Scientist: How does a binder grip a site where aromatic side chains lie among lysines and arginines? The target is a putative pre-16S rRNA nuclease from a Gammaproteobacteria bacterium, and the design is a 90-residue minibinder.

The target sequence is: MGAMSFDFGMSHIGVATIELTTSSVQPTTTIKAKKGRPSIEQLDLLLNTWKPTQLIVGLPLNMDDSESPMSKASRKFGKFLERRFSLPVHFVDERLTTIESKSRTSNAHSDHAIAACAIGESWLHELCVDKDRGGRDS

The starting binder is: MPEISREDIDRVLREGSYDAGAEEGAAIEFYAGDKLRRGNLARVELDVDPSEPTATVFLYDRNGKVSAYDVPRASAERFADRVREIIAAQ

Predicted structure:
Amino acid sequence: MGAMSFDFGMSHIGVATIELTTSSVQPTTTIKAKKGRPSIEQLDLLLNTWKPTQLIVGLPLNMDDSESPMSKASRKFGKFLERRFSLPVHFVDERLTTIESKSRTSNAHSDHAIAACAIGESWLHELCVDKDRGGRDS
Amino acid sequence: MPEISREDIDRVLREGSYDAGAEEGAAIEFYAGDKLRRGNLARVELDVDPSEPTATVFLYDRNGKVSAYDVPRASAERFADRVREIIAAQ
């Protein structure tokens, strides 16, 4: 059973796959985008190949919790994914991912997939916290 | 206020985007999805955030595939209604 996380960008969208049974996250690929419009060919192939049961999209919010232009575009991307693939989409605050934001200055394609990994790892942490709160602390 | 013409809808369906003019804000663009044809449309859905200058229009084909368009918020209801008219005429 797997999930897929996305680091949305205007030119590239990073993708990672999440194996829920092992709680592992692997960088998978980076798909092309044009002004935030994903390559539908690559996106459909990716979803048909991996067949995730749920999707995760990062939200690059401003430090004051307000929406940035990129976080708003990320929400539109998530809404599109939900409708096109009929899968639940979860949003993750990218400010809660780890402190490797310095690697974004390299613009390398692998950096986008690594960023998607950080998003997926953050989502898994949220699941563990919620599970521990609900199942352990009674 | 300019109305979205049948020719504008034809361009969106055939090409996936068109420029509605600078005075109405952002052009209607094909955000994501396949090019659609008139006979293949099944449903339209509108997603409006009042705080945004654009809204998203989702077009569904007969197979359930969805394409999305960013339209100026002021024109979004007219665009969606025009698409509904096209669907009804199929």
């Amino acid at each position: 059973m797997g999930a897929m996380s996305f680091d949305f960008g205007m030119s590239h969208i990073g993708v990672a796959t999440i194996e829920l049974t092992t709680s592992s996250v692997q960088p998978t690929t980076t798909i092309k985008a044009k002004k935030g419009r994903p390559s539908i060919e690559q996106l459909d192939l990716l979803l048909n190949t991996w067949k995730p049961t749920q999707l995760i999209v990062g939200l690059p919010l401003n430090m004051d919790d307000s929406e940035s232009p990129m976080s708003k575009a990320s929400r539109k991307f998530g809404k599109f994914l939900e409708r096109r693939f009929s899968l639940p989409v979860h949003f993750v605050d990218e400010r809660l991912t780890t402190i490797e934001s310095k690697s974004r200055t390299s613009n390398a394609h692998s950096d986008h997939a690594i960023a998607a990994c950080a998003i997926g790892e953050s989502w898994l942490h949220e699941l563990c916290v919620d599970k521990d709160r609900g199942g352990r602390d009674s | 206020m300019p109305e979205i013409s049948r020719e504008d809808i034809d361009r969106v369906l055939r090409e996936g985007s068109y420029d509605a003019g600078a005075e109405e804000g952002a052009a209607i663009e094909f955000y994501a999805g396949d090019k659609l044809r008139r006979g293949n449309l099944a449903r339209v859905e509108l997603d409006v955030d009042p705080s945004e200058p654009t809204a998203t229009v989702f077009l569904y084909d007969r197979n359930g595939k969805v394409s999305a368009y960013d339209v100026p918020r002021a024109s979004a209801e007219r665009f969606a209604d025009r698409v509904r008219e096209i669907i009804a005429a199929q």

Colleague: The binder lays its strands against target helices and a loop, where it must accommodate both nonpolar surface and positive charge. All structures and outcomes here are computed rather than measured, so real binding may differ.

Scientist: If the binder carries E29M+A32E, does binding get stronger?

Colleague: No, it is predicted to weaken. On the first strand, Glu29 gives up its salt bridge with target Arg37, and methionine rests against target Lys76 instead. Ala32 fits against target Pro38 and Phe80, whereas glutamate only grazes the area around Pro38. The binder shifts, losing Tyr31's packing against target Lys76 and Asp34's salt bridge with target Arg84. The starting design remains the baseline.

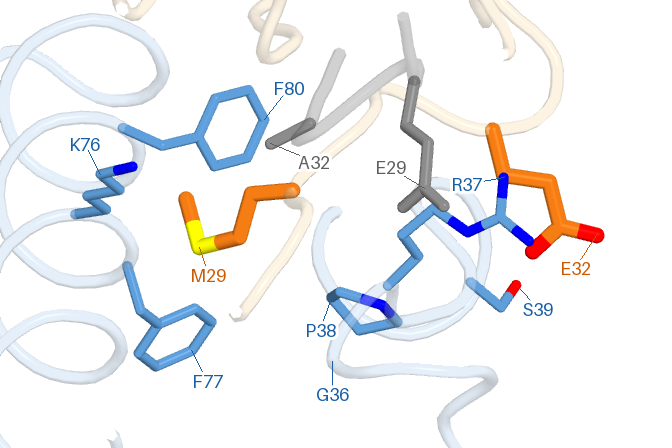
E29M+A32E near target Arg37, Pro38 and Lys76, with the old binder laid onto the new pose, old side chains gray, new ones orange and target residues blue. These views use one predicted model apiece and draw its polar contacts as dashes; the description keeps to bonds found in a majority of the models.

Scientist: Does it bind better or worse after T54D+V66W?

Colleague: Far worse, in the prediction. Thr54 on the third strand hydrogen-bonds to target Lys76, while Val66 on the fourth lies against target Arg83 and Arg84, with a backbone hydrogen bond to the latter. The variant has no reliable placement. Tryptophan may crowd that close approach, but either replacement could be responsible.

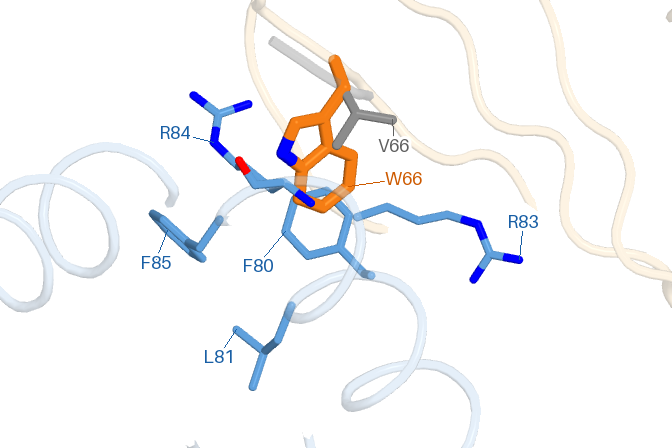
V66W overlaid on the earlier pose, near target Phe80, Arg83 and Arg84.

Scientist: Should I expect R6D+F30Q to boost binding?

Colleague: Yes, a boost is predicted. Position 6, in the first helix, has no lasting target contact with either side chain. On the first strand, Phe30's backbone hydrogen bond to target Arg37 gives way to a glancing touch from glutamine, and Thr54 loses its hydrogen bond to target Lys76. These contacts don't explain the gain, though a more negative binder may suit this positive site. Both replacements enter the baseline.

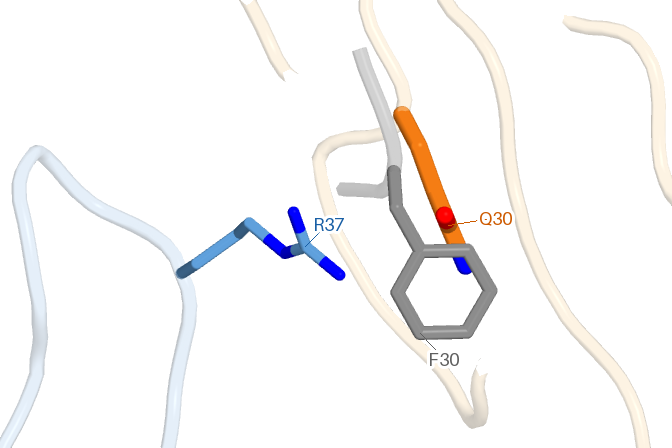
F30Q beside target Arg37.

Scientist: Would A32V+D47N strengthen that baseline's binding?

Colleague: No, it is expected to weaken greatly. Ala32 sits against target Pro38 and Phe80, and Asp47 on the second strand forms a salt bridge with target Lys79. Valine adds branching and asparagine removes the charge, either of which might explain why no convincing complex emerges.

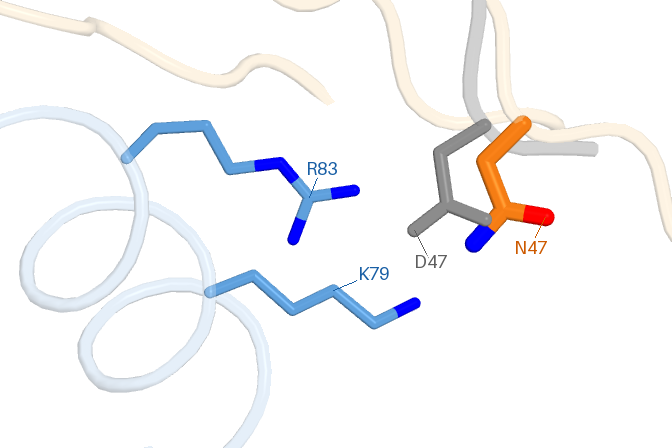
D47N overlaid on the earlier pose, near target Lys79 and Arg83.

Scientist: Is binding better or worse with Q30N+F58Y?

Colleague: Better, according to the prediction. Asn30 only brushes target Arg37, as glutamine does. On the third strand, Phe58 contacts target Phe80 and Arg83, and tyrosine keeps the Arg83 contact. Binder Ser51 also gains a hydrogen bond to target Lys72. A ring with a polar hydroxyl may suit the charged surroundings, but the trial isolates neither replacement. Both carry forward.

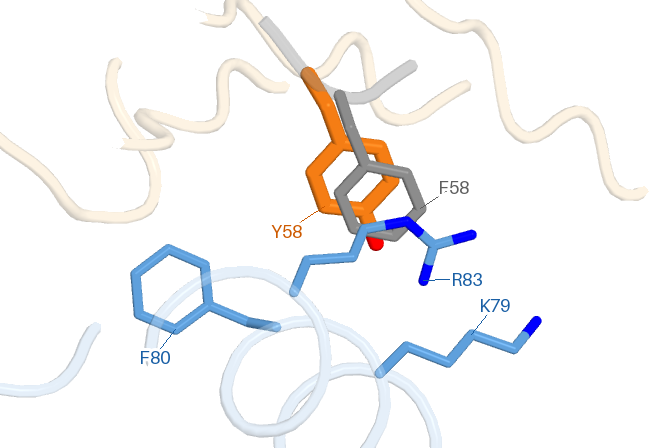
F58Y near target Lys79, Phe80 and Arg83.

Scientist: Should I expect a boost from A32Q+Y58S?

Colleague: No, expect a steep decline. Glutamine needs more room than Ala32 takes beside target Pro38 and Phe80, and serine removes the ring lying against target Arg83. Crowding and lost packing are both plausible, although the variant's position is too uncertain to tell.

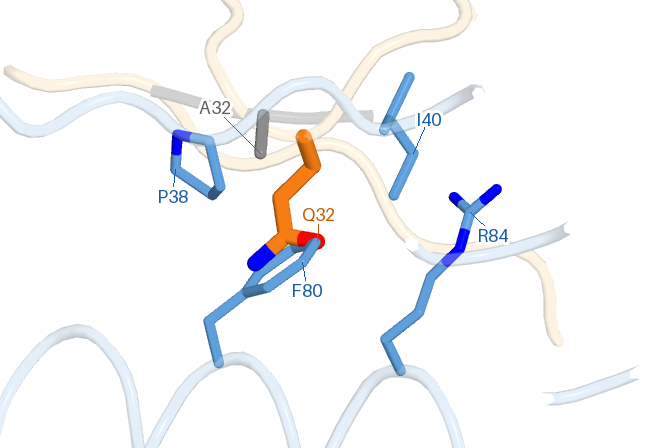
A32Q overlaid on the earlier pose, near target Pro38, Ile40 and Phe80.

Scientist: If the binder carries A27S+Y31W, does it hold more tightly?

Colleague: No, predicted binding is much weaker. Ala27, in a loop, makes no steady contact, but Tyr31 on the first strand nestles among target Arg37, Pro38, Lys76 and Phe80 in this baseline. The variant finds no dependable fit. Tryptophan's larger ring system may not suit that space, though the serine could contribute.

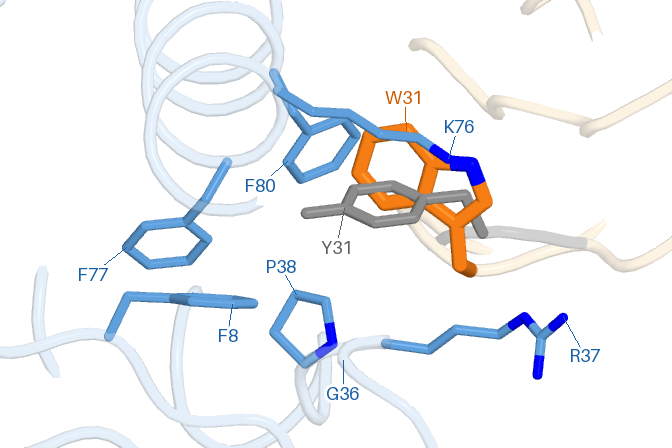
Y31W overlaid on the earlier pose, among target Arg37, Pro38, Lys76 and Phe80.

Scientist: Better or worse after Y31K+S67T?

Colleague: Much worse, as modelled. Lysine replaces Tyr31's broad ring with a flexible positive side chain, which target Arg37 and Lys76 might repel. Ser67 on the fourth strand only skims target Arg84, and threonine adds a methyl group there. Neither new residue can be placed with confidence.

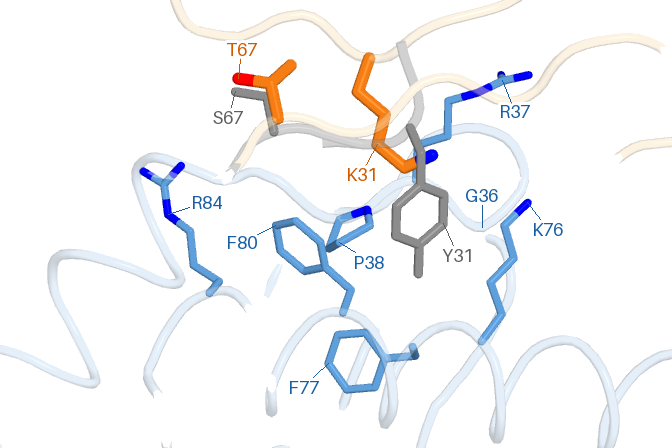
Y31K+S67T overlaid on the earlier pose, near target Arg37, Lys76, Phe80 and Arg84.

Scientist: Is Y31L+D34P likely to boost binding?

Colleague: No, expect a large drop. Of Tyr31's target partners, leucine retains only Lys76. Loop residue Asp34 pairs with target Arg84 while sitting near the like charge of target Asp44; proline instead touches target Ile40. The binder's Glu29 salt bridge and Ser51 hydrogen bond also disappear. Removing possible repulsions, including that between binder Lys65 and target Arg84, apparently cannot compensate.

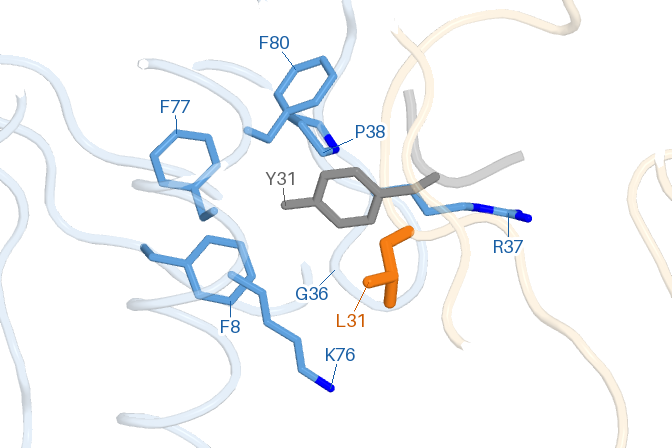
Y31L near target Arg37, Pro38, Lys76 and Phe80.

Scientist: Would binding get stronger with E52Q+S67A?

Colleague: No, it is predicted to weaken sharply, with no settled arrangement. Loop residue Glu52 lies against target Lys72 and forms a salt bridge that neutral glutamine cannot make. That seems a likelier cause than losing Ser67's hydroxyl near target Arg84, but the two aren't separated.

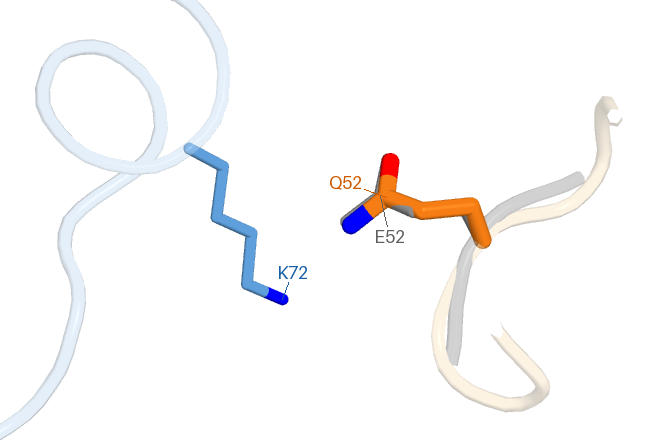
E52Q overlaid on the earlier pose, beside target Lys72.

Scientist: Would the binder bind better or worse after D47K+V66Y?

Colleague: Far worse, by the prediction. Lysine turns Asp47's attraction to target Lys79 into probable repulsion. Tyrosine adds bulk where Val66 meets target Arg83 and makes its backbone hydrogen bond to target Arg84. Either could disrupt the fit, and the new contacts remain unresolved.

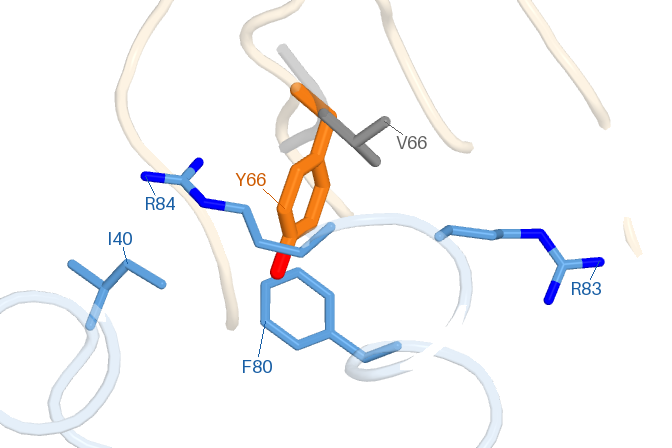
V66Y overlaid on the earlier pose, near target Ile40, Phe80, Arg83 and Arg84.

Scientist: Should I expect a gain from Y58E+V66W?

Colleague: No, expect a severe decline. Tyr58 and Val66 both lean on target Arg83. Glutamate could in principle pair with that arginine, yet no trustworthy binding arrangement appears. Perhaps charge cannot substitute for the ring, or tryptophan is too large.

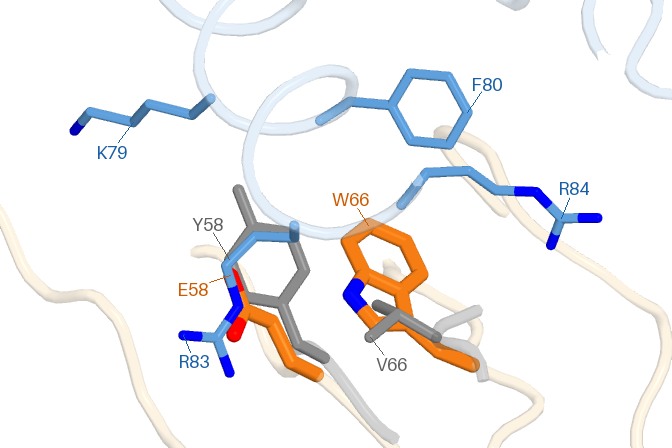
Y58E+V66W near target Lys79, Phe80, Arg83 and Arg84.

Scientist: If it carries E52D+Y58D, does binding strengthen?

Colleague: No, computed binding falls a long way. Aspartate keeps Glu52's charge but shortens its reach toward target Lys72, and at position 58 it removes the ring against target Arg83. The variant's placement is uncertain. Every nonaromatic residue tried at 58 accompanies a large loss, suggesting the ring matters, though each comes with another replacement.

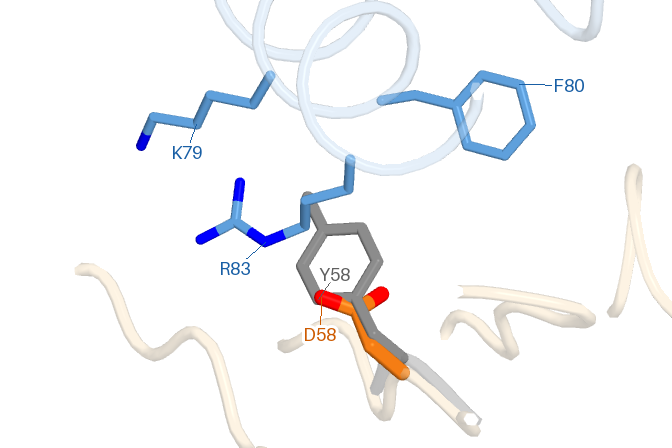
Y58D overlaid on the earlier pose, near target Lys79, Phe80 and Arg83.

Scientist: Would it bind better or worse with E29S+E52K?

Colleague: Much worse is the expectation. Serine cannot reproduce Glu29's salt bridge with target Arg37, and lysine puts a positive charge where Glu52 pairs with target Lys72. Poorer charge matching may be why no clear docking position emerges.

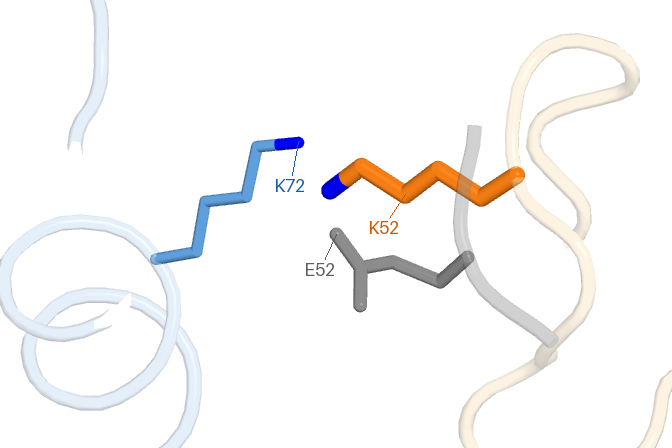
E52K overlaid on the earlier pose, beside target Lys72.

Scientist: Should R37D+A55V boost binding?

Colleague: No, expect about the same. The binder's own Arg37, in a loop, and Ala55, on the third strand, have no persistent target contact before or after replacement. Making the binder more negative therefore doesn't seem to help automatically. The baseline stays.

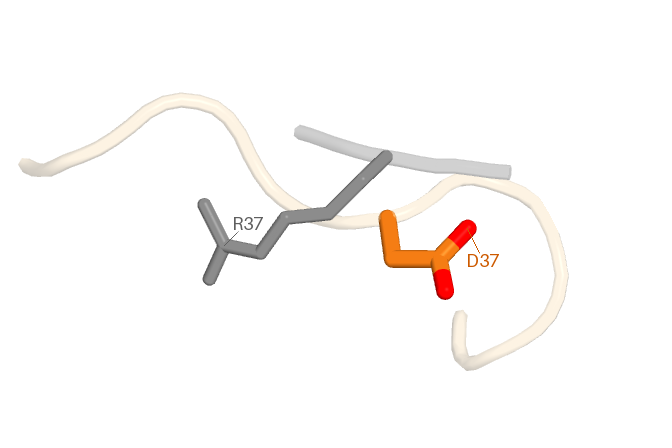
R37D on the binder, with no target residue close enough to draw.

Scientist: Does binding get stronger with D70E+R84L?

Colleague: No, it is predicted to be far weaker. Asp70 on the fourth strand forms a salt bridge with target Lys76, while the binder's own Arg84, in its second helix, has no regular target partner. The variant cannot be positioned reliably. Glutamate's extra length may spoil the pairing, or leucine may affect the binder's fold; the contacts don't settle it.

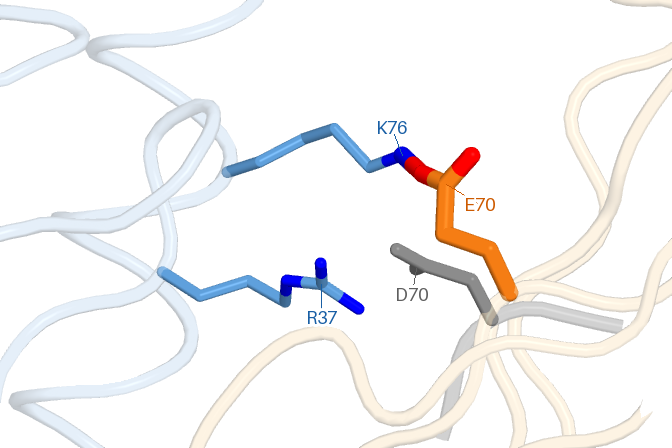
D70E near target Arg37 and Lys76.

Scientist: Is it better or worse after E45Q+V66Y?

Colleague: Far worse, as predicted, with no well-defined complex. Glutamine removes the charge that pairs Glu45, on the second strand, with target Arg83. Tyrosine may also crowd Val66's contacts with target Arg83 and Arg84. Every large aromatic tried at 66 fares badly, though none is tried alone.

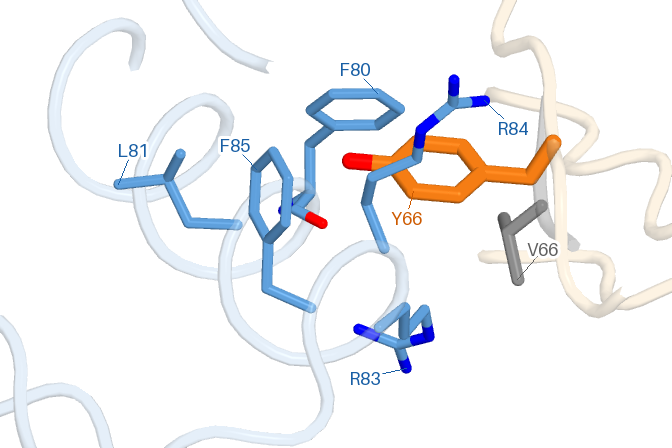
V66Y overlaid on the earlier pose, near target Phe80, Arg83, Arg84 and Phe85.

Scientist: Which design comes out best overall?

Colleague: The one carrying R6D+F30N+F58Y relative to the start. Its predicted binding is far better, and its interface is confidently modelled.

Its sequence is: MPEISDEDIDRVLREGSYDAGAEEGAAIENYAGDKLRRGNLARVELDVDPSEPTATVYLYDRNGKVSAYDVPRASAERFADRVREIIAAQ

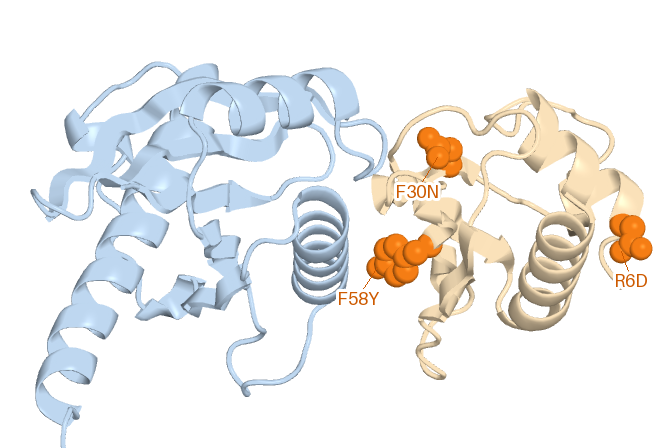
The whole final complex, with the target pale blue, the binder pale orange and side chains that differ from the start as orange spheres.

Scientist: What does this target want from a binder?

Colleague: The predictions favor closely fitted packing surrounded by acidic side chains. Tyr31 sits among target Arg37, Pro38, Lys76 and Phe80, while small Ala32 and Ala68 meet target Phe80. An aromatic at 58 and compact Val66 lie against target Arg83, with Val66 also making a backbone hydrogen bond to target Arg84. Around them, binder Glu29, Asp34, Glu45, Asp47, Glu52 and Asp70 pair respectively with target Arg37, Arg84, Arg83, Lys79, Lys72 and Lys76. Ser51 adds a hydrogen bond to target Lys72, and binder position 30 accepts a polar amide.

Because replacements come in pairs, individual preferences remain inferences. Still, the predictions favor keeping tyrosine at 31 and a ring at 58, avoiding extra bulk at 32 and 66, and leaving the interface acids with their charge and reach intact.